Scientist: The target is a bacterial sulfurtransferase, and the binder is an 88-residue minibinder.

Target sequence: MQTNPFAIRTEYVDVDGKPVATDQEGYIQDMSQWSEGFARAQAAKEGLELTSEHWDVIHYIRAHYEKHSVQAQVRDMIKHFAKTWGPEHGNNRHLHDIFPKGGPQKQGNRLAGVRRTKGEH

Starting binder: SRELTEEERRLIDEIAEILARRGGGEGFDEAQLRLIEEVVREKGLEALKELWRIAKEMDRAGSEREAKRISRRFWEVVIEMLDEIDEQ

Folding the sequences together gives this model.
């Protein structure tokens, strides 16, 4: 049996008894399969307990992607969360503190079911 | 994006030094510095001077509590300027 050496390895996350495909890093393969159940299951796999701040960020990322078709930049997150949480929490350091496995962009995108984009978008 | 002038860079460096020392410390990093630089590139020297004046007020604050309050005001002004940039 031949395998393509460049094939993406598929992993699965169990969402209420239904498997949802991700890549090896945990990014959802089919964005239409996302649900809050996926976010909870993927967070559990990554050892993260989701708080209201986590949900705020997840919902922000999804809303931003729905509107703009590109992933939110840290700049956009800081501008938004400095207003809603105040500058003491709406900053880069706090966002990385609550998303310890790659920060708000990487871990946040995995939980929000949004593929990682290149840095200029 | 345009290059920052020597005067702009000097004032930004002074602001960054004050923020690091008096601004509550824990929330300032390269990401925040890039926001200040963006504001200066887009809004120019007068916006930078406004931010610089707030930073000088922070540096002169007589207590850590007062410096922290001014730091919050500094960032509120930066966010407002970013909103103005985004609305244009």
């Amino acid at each position: 049996m031949q395998t393509n050496p460049f094939a993406i390895r598929t992993e699965y996350v169990d969402v209420d008894g239904k498997p949802v495909a991700t890549d090896q890093e945990g990014y959802i393969q089919d964005m239409s399969q996302w649900s809050e159940g996926f976010a909870r299951a993927q967070a559990a796999k990554e050892g993260l307990e989701l708080t209201s701040e986590h949900w705020d960020v997840i919902h922000y990322i999804r809303a931003h992607y729905e509107k703009h078709s590109v992933q939110a930049q840290v700049r956009d997150m800081i501008k938004h969360f400095a207003k809603t949480w105040g500058p003491e929490h709406g900053n880069n350091r706090h966002l990385h503190d609550i998303f310890p496995k790659g920060g708000p962009q990487k871990q946040g995108n995995r939980l929000a079911g949004v593929r990682r984009t290149k840095g200029e978008h | 994006s345009r290059e920052l002038t020597e005067e702009e860079r000097r004032l930004i460096d002074e602001i960054a030094e004050i923020l690091a020392r008096r601004g509550g410390g824990e929330g300032f990093d390269e990401a925040q510095l890039r926001l200040i630089e963006e504001v200066v590139r887009e809004k120019g020297l007068e916006a930078l001077k406004e931010l610089w004046r707030i930073a000088k007020e922070m540096d002169r604050a007589g207590s850590e509590r007062e410096a922290k309050r001014i730091s919050r005001r500094f960032w509120e002004v930066v966010i407002e300027m970013l909103d103005e940039i985004d609305e244009q």

What does the site look like?

Colleague: A target helix presents Arg75, Ile78, Lys79, Ala82 and Lys83, mixing positive charge with nonpolar surface. A loop follows, carrying Gly86, Pro87, Glu88 and Asn91, and then Asn92 and Arg93 in another helix. All structures and binding effects here are computed, not measured, and may be mistaken.

Scientist: Should I expect asparagine in place of the binder's Gly27 to leave binding intact, or change it?

Colleague: The prediction is a change for the worse. This loop glycine only grazes target Asn91. Asparagine makes no lasting contact, and binder Asp29 stops packing against target Asn92. Perhaps the loop needs glycine's flexibility.

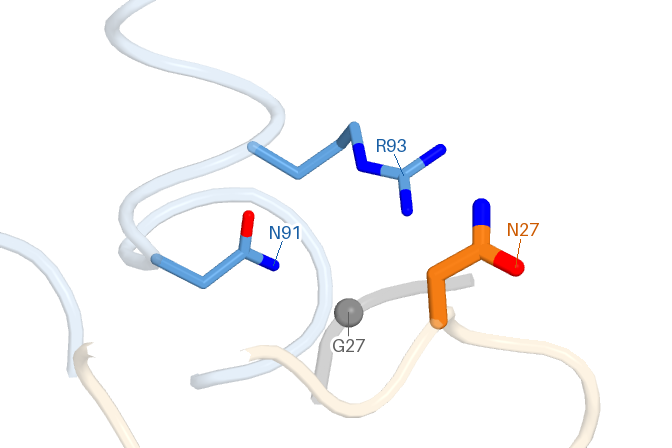
Asparagine replacing binder Gly27 near target Asn91 and Arg93, with the old residue gray, the new one orange and target residues blue. In every panel, a dashed line is a polar contact in that particular model; the text counts only contacts that most of the models share.

Scientist: Would you expect proline in place of Gly24, together with tyrosine in place of Glu76, to destabilise the complex?

Colleague: No, it is predicted to be stabilised. Position 24, in a loop, has no steady target contact before or after. Glu76, in the binder's fourth helix, has none either, but tyrosine reaches target Pro87. Aromatic rings pack well on proline, though either mutation could be responsible. This variant becomes the parent sequence.

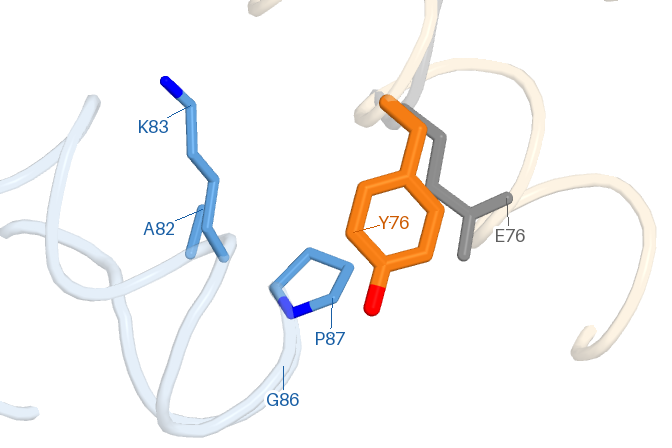
Tyrosine replacing binder Glu76, with target Ala82, Lys83, Gly86 and Pro87.

Scientist: I'm thinking about aspartate in place of the binder's Ile79. Worth it?

Colleague: Probably not; binding is predicted to fall sharply. This fourth-helix isoleucine rests against target Lys79, Ala82 and Lys83, and the variant has no reliable docking arrangement. Lysines might seem to invite an acid, but their stems and the alanine probably need nonpolar cover.

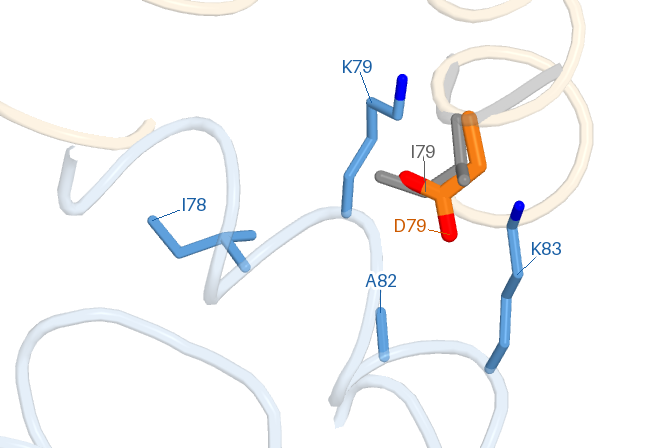
Aspartate replacing binder Ile79, overlaid on the earlier pose, with target Ile78, Lys79, Ala82 and Lys83.

Scientist: If you tried tyrosine in place of Leu82, what would you anticipate?

Colleague: A steep decline in predicted binding. Leu82, a turn further along the binder helix, packs against target Lys79. With tyrosine the binder cannot be placed confidently, possibly because the ring fits poorly where leucine sits.

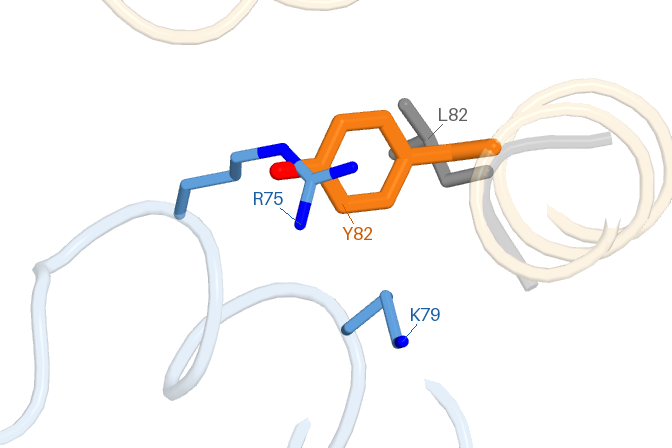
Tyrosine replacing binder Leu82, overlaid on the earlier pose, with target Arg75 and Lys79.

Scientist: Does glutamine in place of the binder's Asp86 leave binding intact?

Colleague: No, modelled binding gets much worse. Asp86, near the end of that helix, forms salt bridges with target Arg75 and Lys79. Glutamine could hydrogen-bond but has no charge, which may be why no dependable pose emerges.

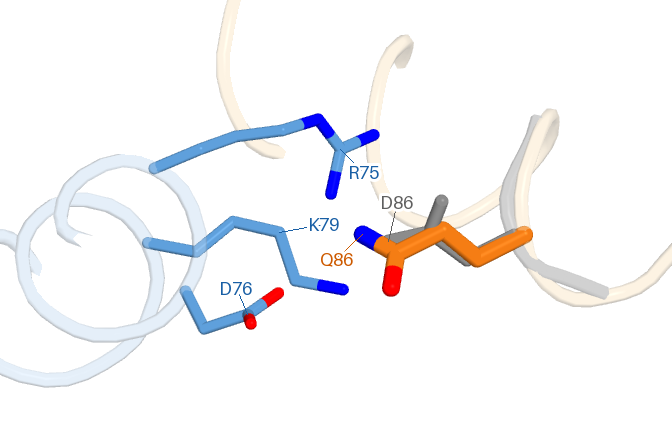
Glutamine replacing binder Asp86, overlaid on the earlier pose, with target Arg75, Asp76 and Lys79.

Scientist: Would tryptophan in place of Asp29, plus leucine in place of Ile79, destabilise the complex?

Colleague: Yes, severely, according to the prediction. In the parent sequence, loop residue Asp29 brushes target Asn92 and Arg93, while Ile79 covers target Lys79, Ala82 and Lys83. The variant's placement is uncertain. Tryptophan's bulk or leucine's different branching could be responsible, and this pairing cannot separate them.

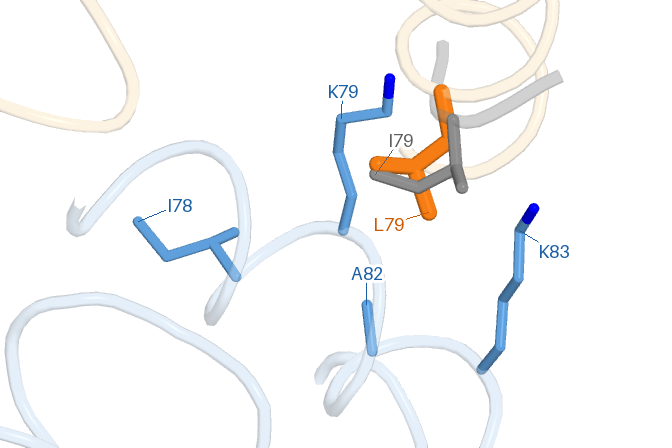
Leucine replacing binder Ile79, with target Ile78, Lys79, Ala82 and Lys83.

Scientist: Is serine in place of the binder's Ala31 worth it?

Colleague: Probably not; weaker binding is expected. Ala31, in the second helix, sits against target Asn92, whereas serine only skims that residue and target Ile78. A small nonpolar group seems to fit better than a hydroxyl.

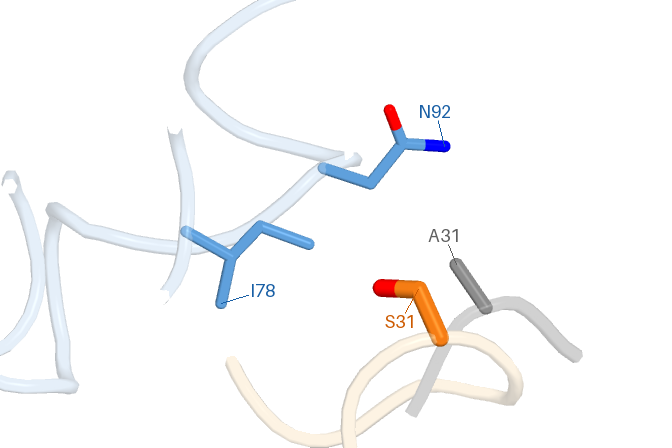
Serine replacing binder Ala31, with target Ile78 and Asn92.

Scientist: What would you anticipate from tyrosine in place of Glu38?

Colleague: A large drop in computed binding. Glu38, also in the binder's second helix, lies against target Arg75 and forms a salt bridge with it. Tyrosine yields no trustworthy pose, suggesting that a ring cannot stand in for the charge pairing.

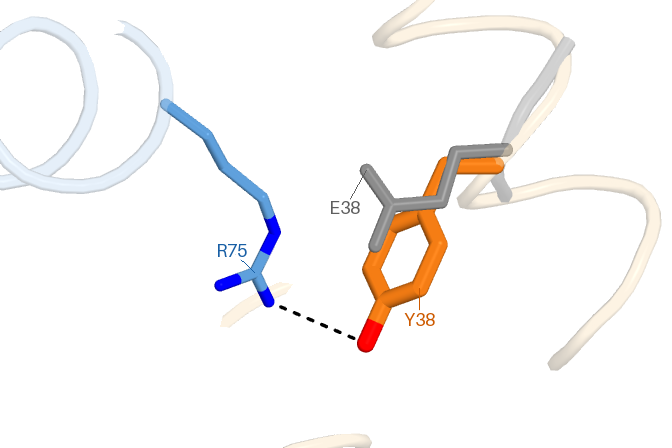
Tyrosine replacing binder Glu38, with target Arg75.

Scientist: Should I expect valine in place of the binder's Ile85 to change binding?

Colleague: Yes, it is predicted to be far worse, with no convincing docked structure. This fourth-helix isoleucine makes only glancing contact with target Arg75, so its contacts don't explain a loss that large.

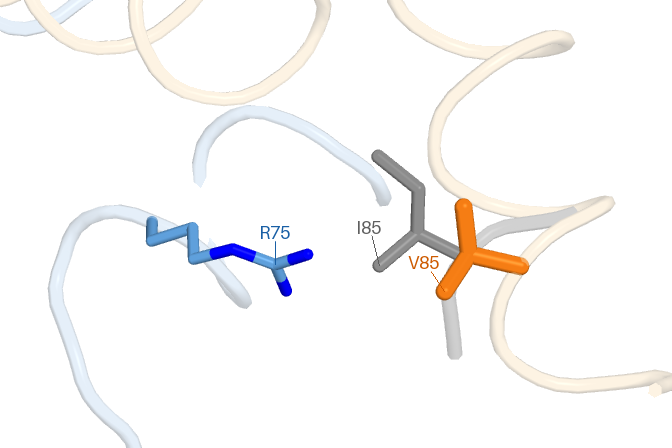
Valine replacing binder Ile85, overlaid on the earlier pose, with target Arg75.

Scientist: Would alanine in place of Leu35 destabilise the complex?

Colleague: Yes, the predicted destabilisation is large. From the binder's second helix, Leu35 packs against target Arg75 and Ile78. Alanine is probably too short to cover that patch, and the binding arrangement becomes uncertain.

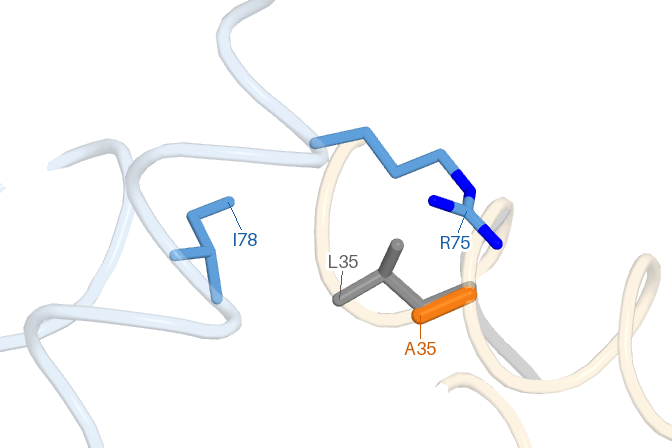
Alanine replacing binder Leu35, with target Arg75 and Ile78.

Scientist: How about arginine in place of the binder's Ala31?

Colleague: Probably not worth it; predicted binding falls a long way. Alanine nestles against target Asn92, but arginine gives no credible pose. Taken with serine, this suggests a tight spot that tolerates polarity poorly, and charged bulk even less.

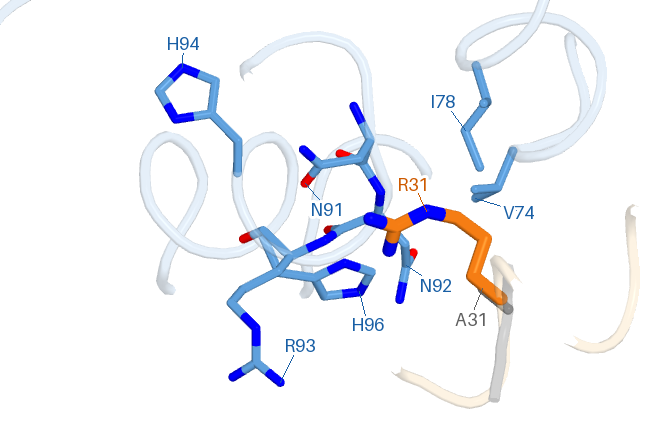
Arginine replacing binder Ala31, with target residues including Ile78, Asn91, Asn92 and Arg93.

Scientist: And if you tried proline in place of the binder's Leu82?

Colleague: I'd anticipate a major decline, as the prediction finds no secure placement. Proline removes the leucine that meets target Lys79 and lacks the backbone NH a helix needs. Given the tyrosine result, both side-chain fit and helix shape may matter.

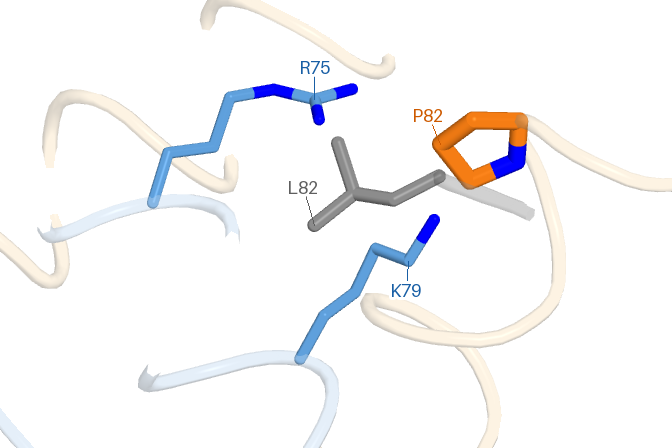
Proline replacing binder Leu82, overlaid on the earlier pose, with target Arg75 and Lys79.

Scientist: Does valine in place of Ile18 leave binding intact, or change it?

Colleague: It leaves predicted binding about the same. Neither side chain, in the binder's first helix, keeps contact with the target, so the lost methyl group apparently matters little. The parent sequence keeps isoleucine.

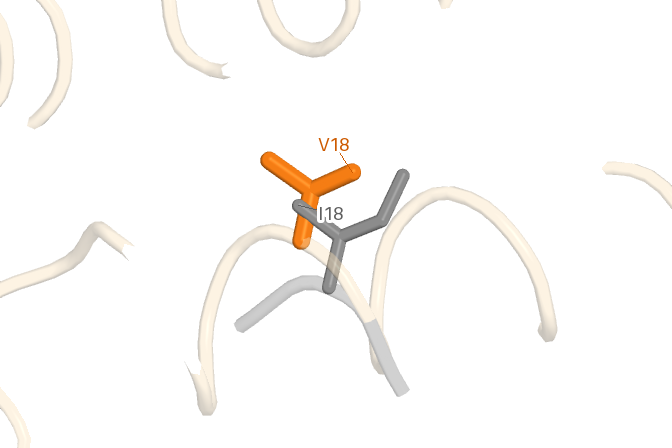
Valine replacing binder Ile18, with no target residue close enough to be drawn.

Scientist: Would you expect methionine in place of the binder's Leu35 to destabilise the complex?

Colleague: No, the modelled complex is more stable. Methionine keeps leucine's packing on target Ile78 but gives up target Arg75, and binder Arg72 loses its packing on target Pro87. Those losses don't explain a gain, though a long, flexible nonpolar chain may fit Ile78 better. Met35 joins the parent sequence.

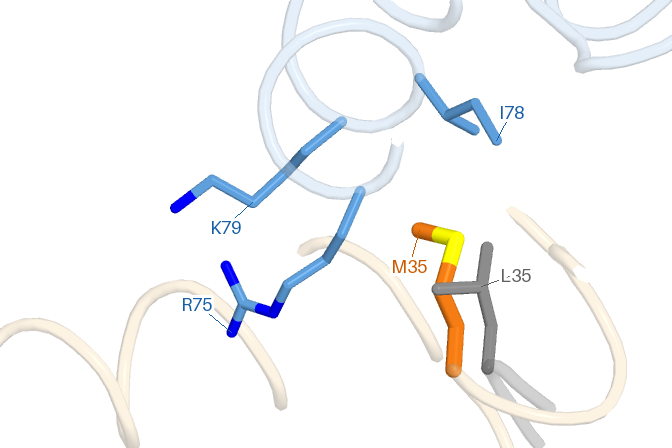
Methionine replacing binder Leu35, with target Arg75, Ile78 and Lys79.

Scientist: I'm considering methionine in place of Glu26. Worth it?

Colleague: Probably, yes; a gain in binding is predicted. This binder loop glutamate packs against target Arg93 and forms a salt bridge with it. Methionine instead lies against target Pro87 and Glu88, with a backbone hydrogen bond to target Asn91. Binder Arg72 also regains Pro87. The closer fit to the target loop seems to outweigh the lost salt bridge, and Met26 is carried forward.

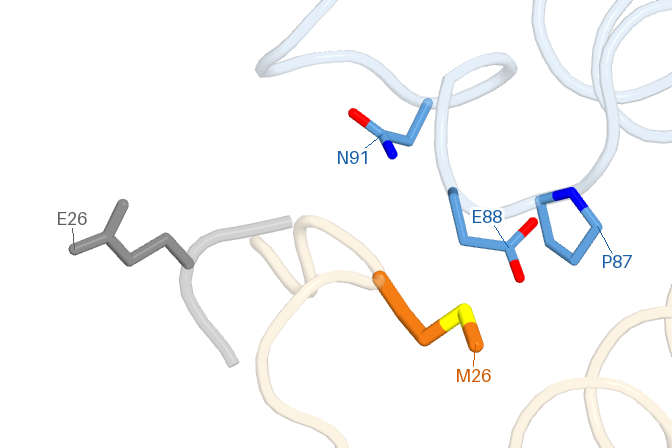
Methionine replacing binder Glu26, with the old binder overlaid on the new pose, beside target Pro87, Glu88 and Asn91.

Scientist: What would you anticipate from methionine in place of the binder's Arg72?

Colleague: A decline in predicted binding. From the fourth helix, arginine packs against target Pro87 and Glu88 and pairs its charge with Glu88. Methionine only brushes Pro87, so both reach and charge probably count.

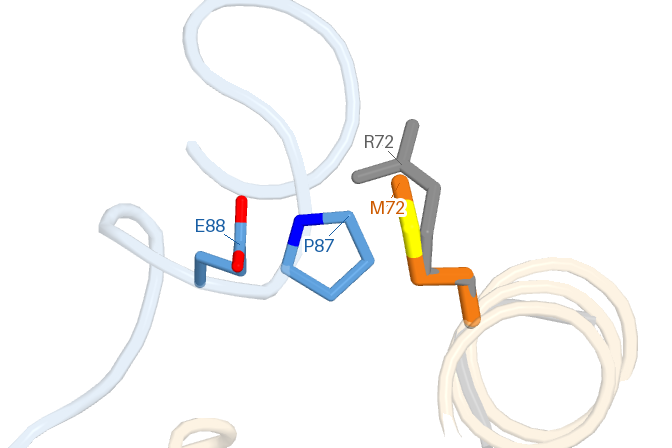
Methionine replacing binder Arg72, with target Pro87 and Glu88.

Scientist: Which design comes out best overall?

Colleague: The one carrying Pro24, Met26, Met35 and Tyr76. It has a confidently modelled interface and is predicted to bind far better than the starting binder.

Final sequence: SRELTEEERRLIDEIAEILARRGPGMGFDEAQLRMIEEVVREKGLEALKELWRIAKEMDRAGSEREAKRISRRFWYVVIEMLDEIDEQ

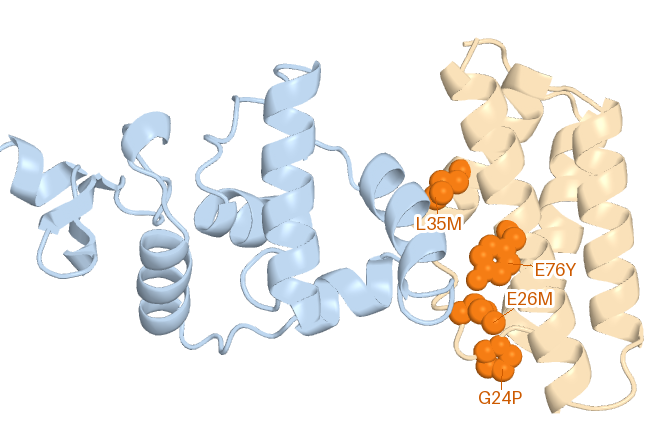
The whole final complex, with the target pale blue, the binder pale orange and side chains that differ from the start as orange spheres.

Scientist: So what does this target want from a binder?

Colleague: Along the target helix, the predictions favor acids around a nonpolar core. Binder Glu38 and Asp86 pair with target Arg75, Asp86 and Asp83 with target Lys79, and Asp83 also with target Lys83. Binder Met35 covers target Ile78, while binder Ile79 covers target Ala82 and the lysine stems.

Around target Pro87, they favor nonpolar and aromatic packing from binder Met26, Trp75 and Tyr76, with binder Arg72 supplying a positive charge for target Glu88. Target Asn92 takes a hydrogen bond from binder Asp29 and close packing from the small Ala31.

They favor keeping binder Gly27, Leu82 and Ile85 too, despite their modest target contact. Avoid removing the charge at binder position 38, 72 or 86, putting an acid at 79, shrinking 35 to alanine, or making 31 polar or bulky.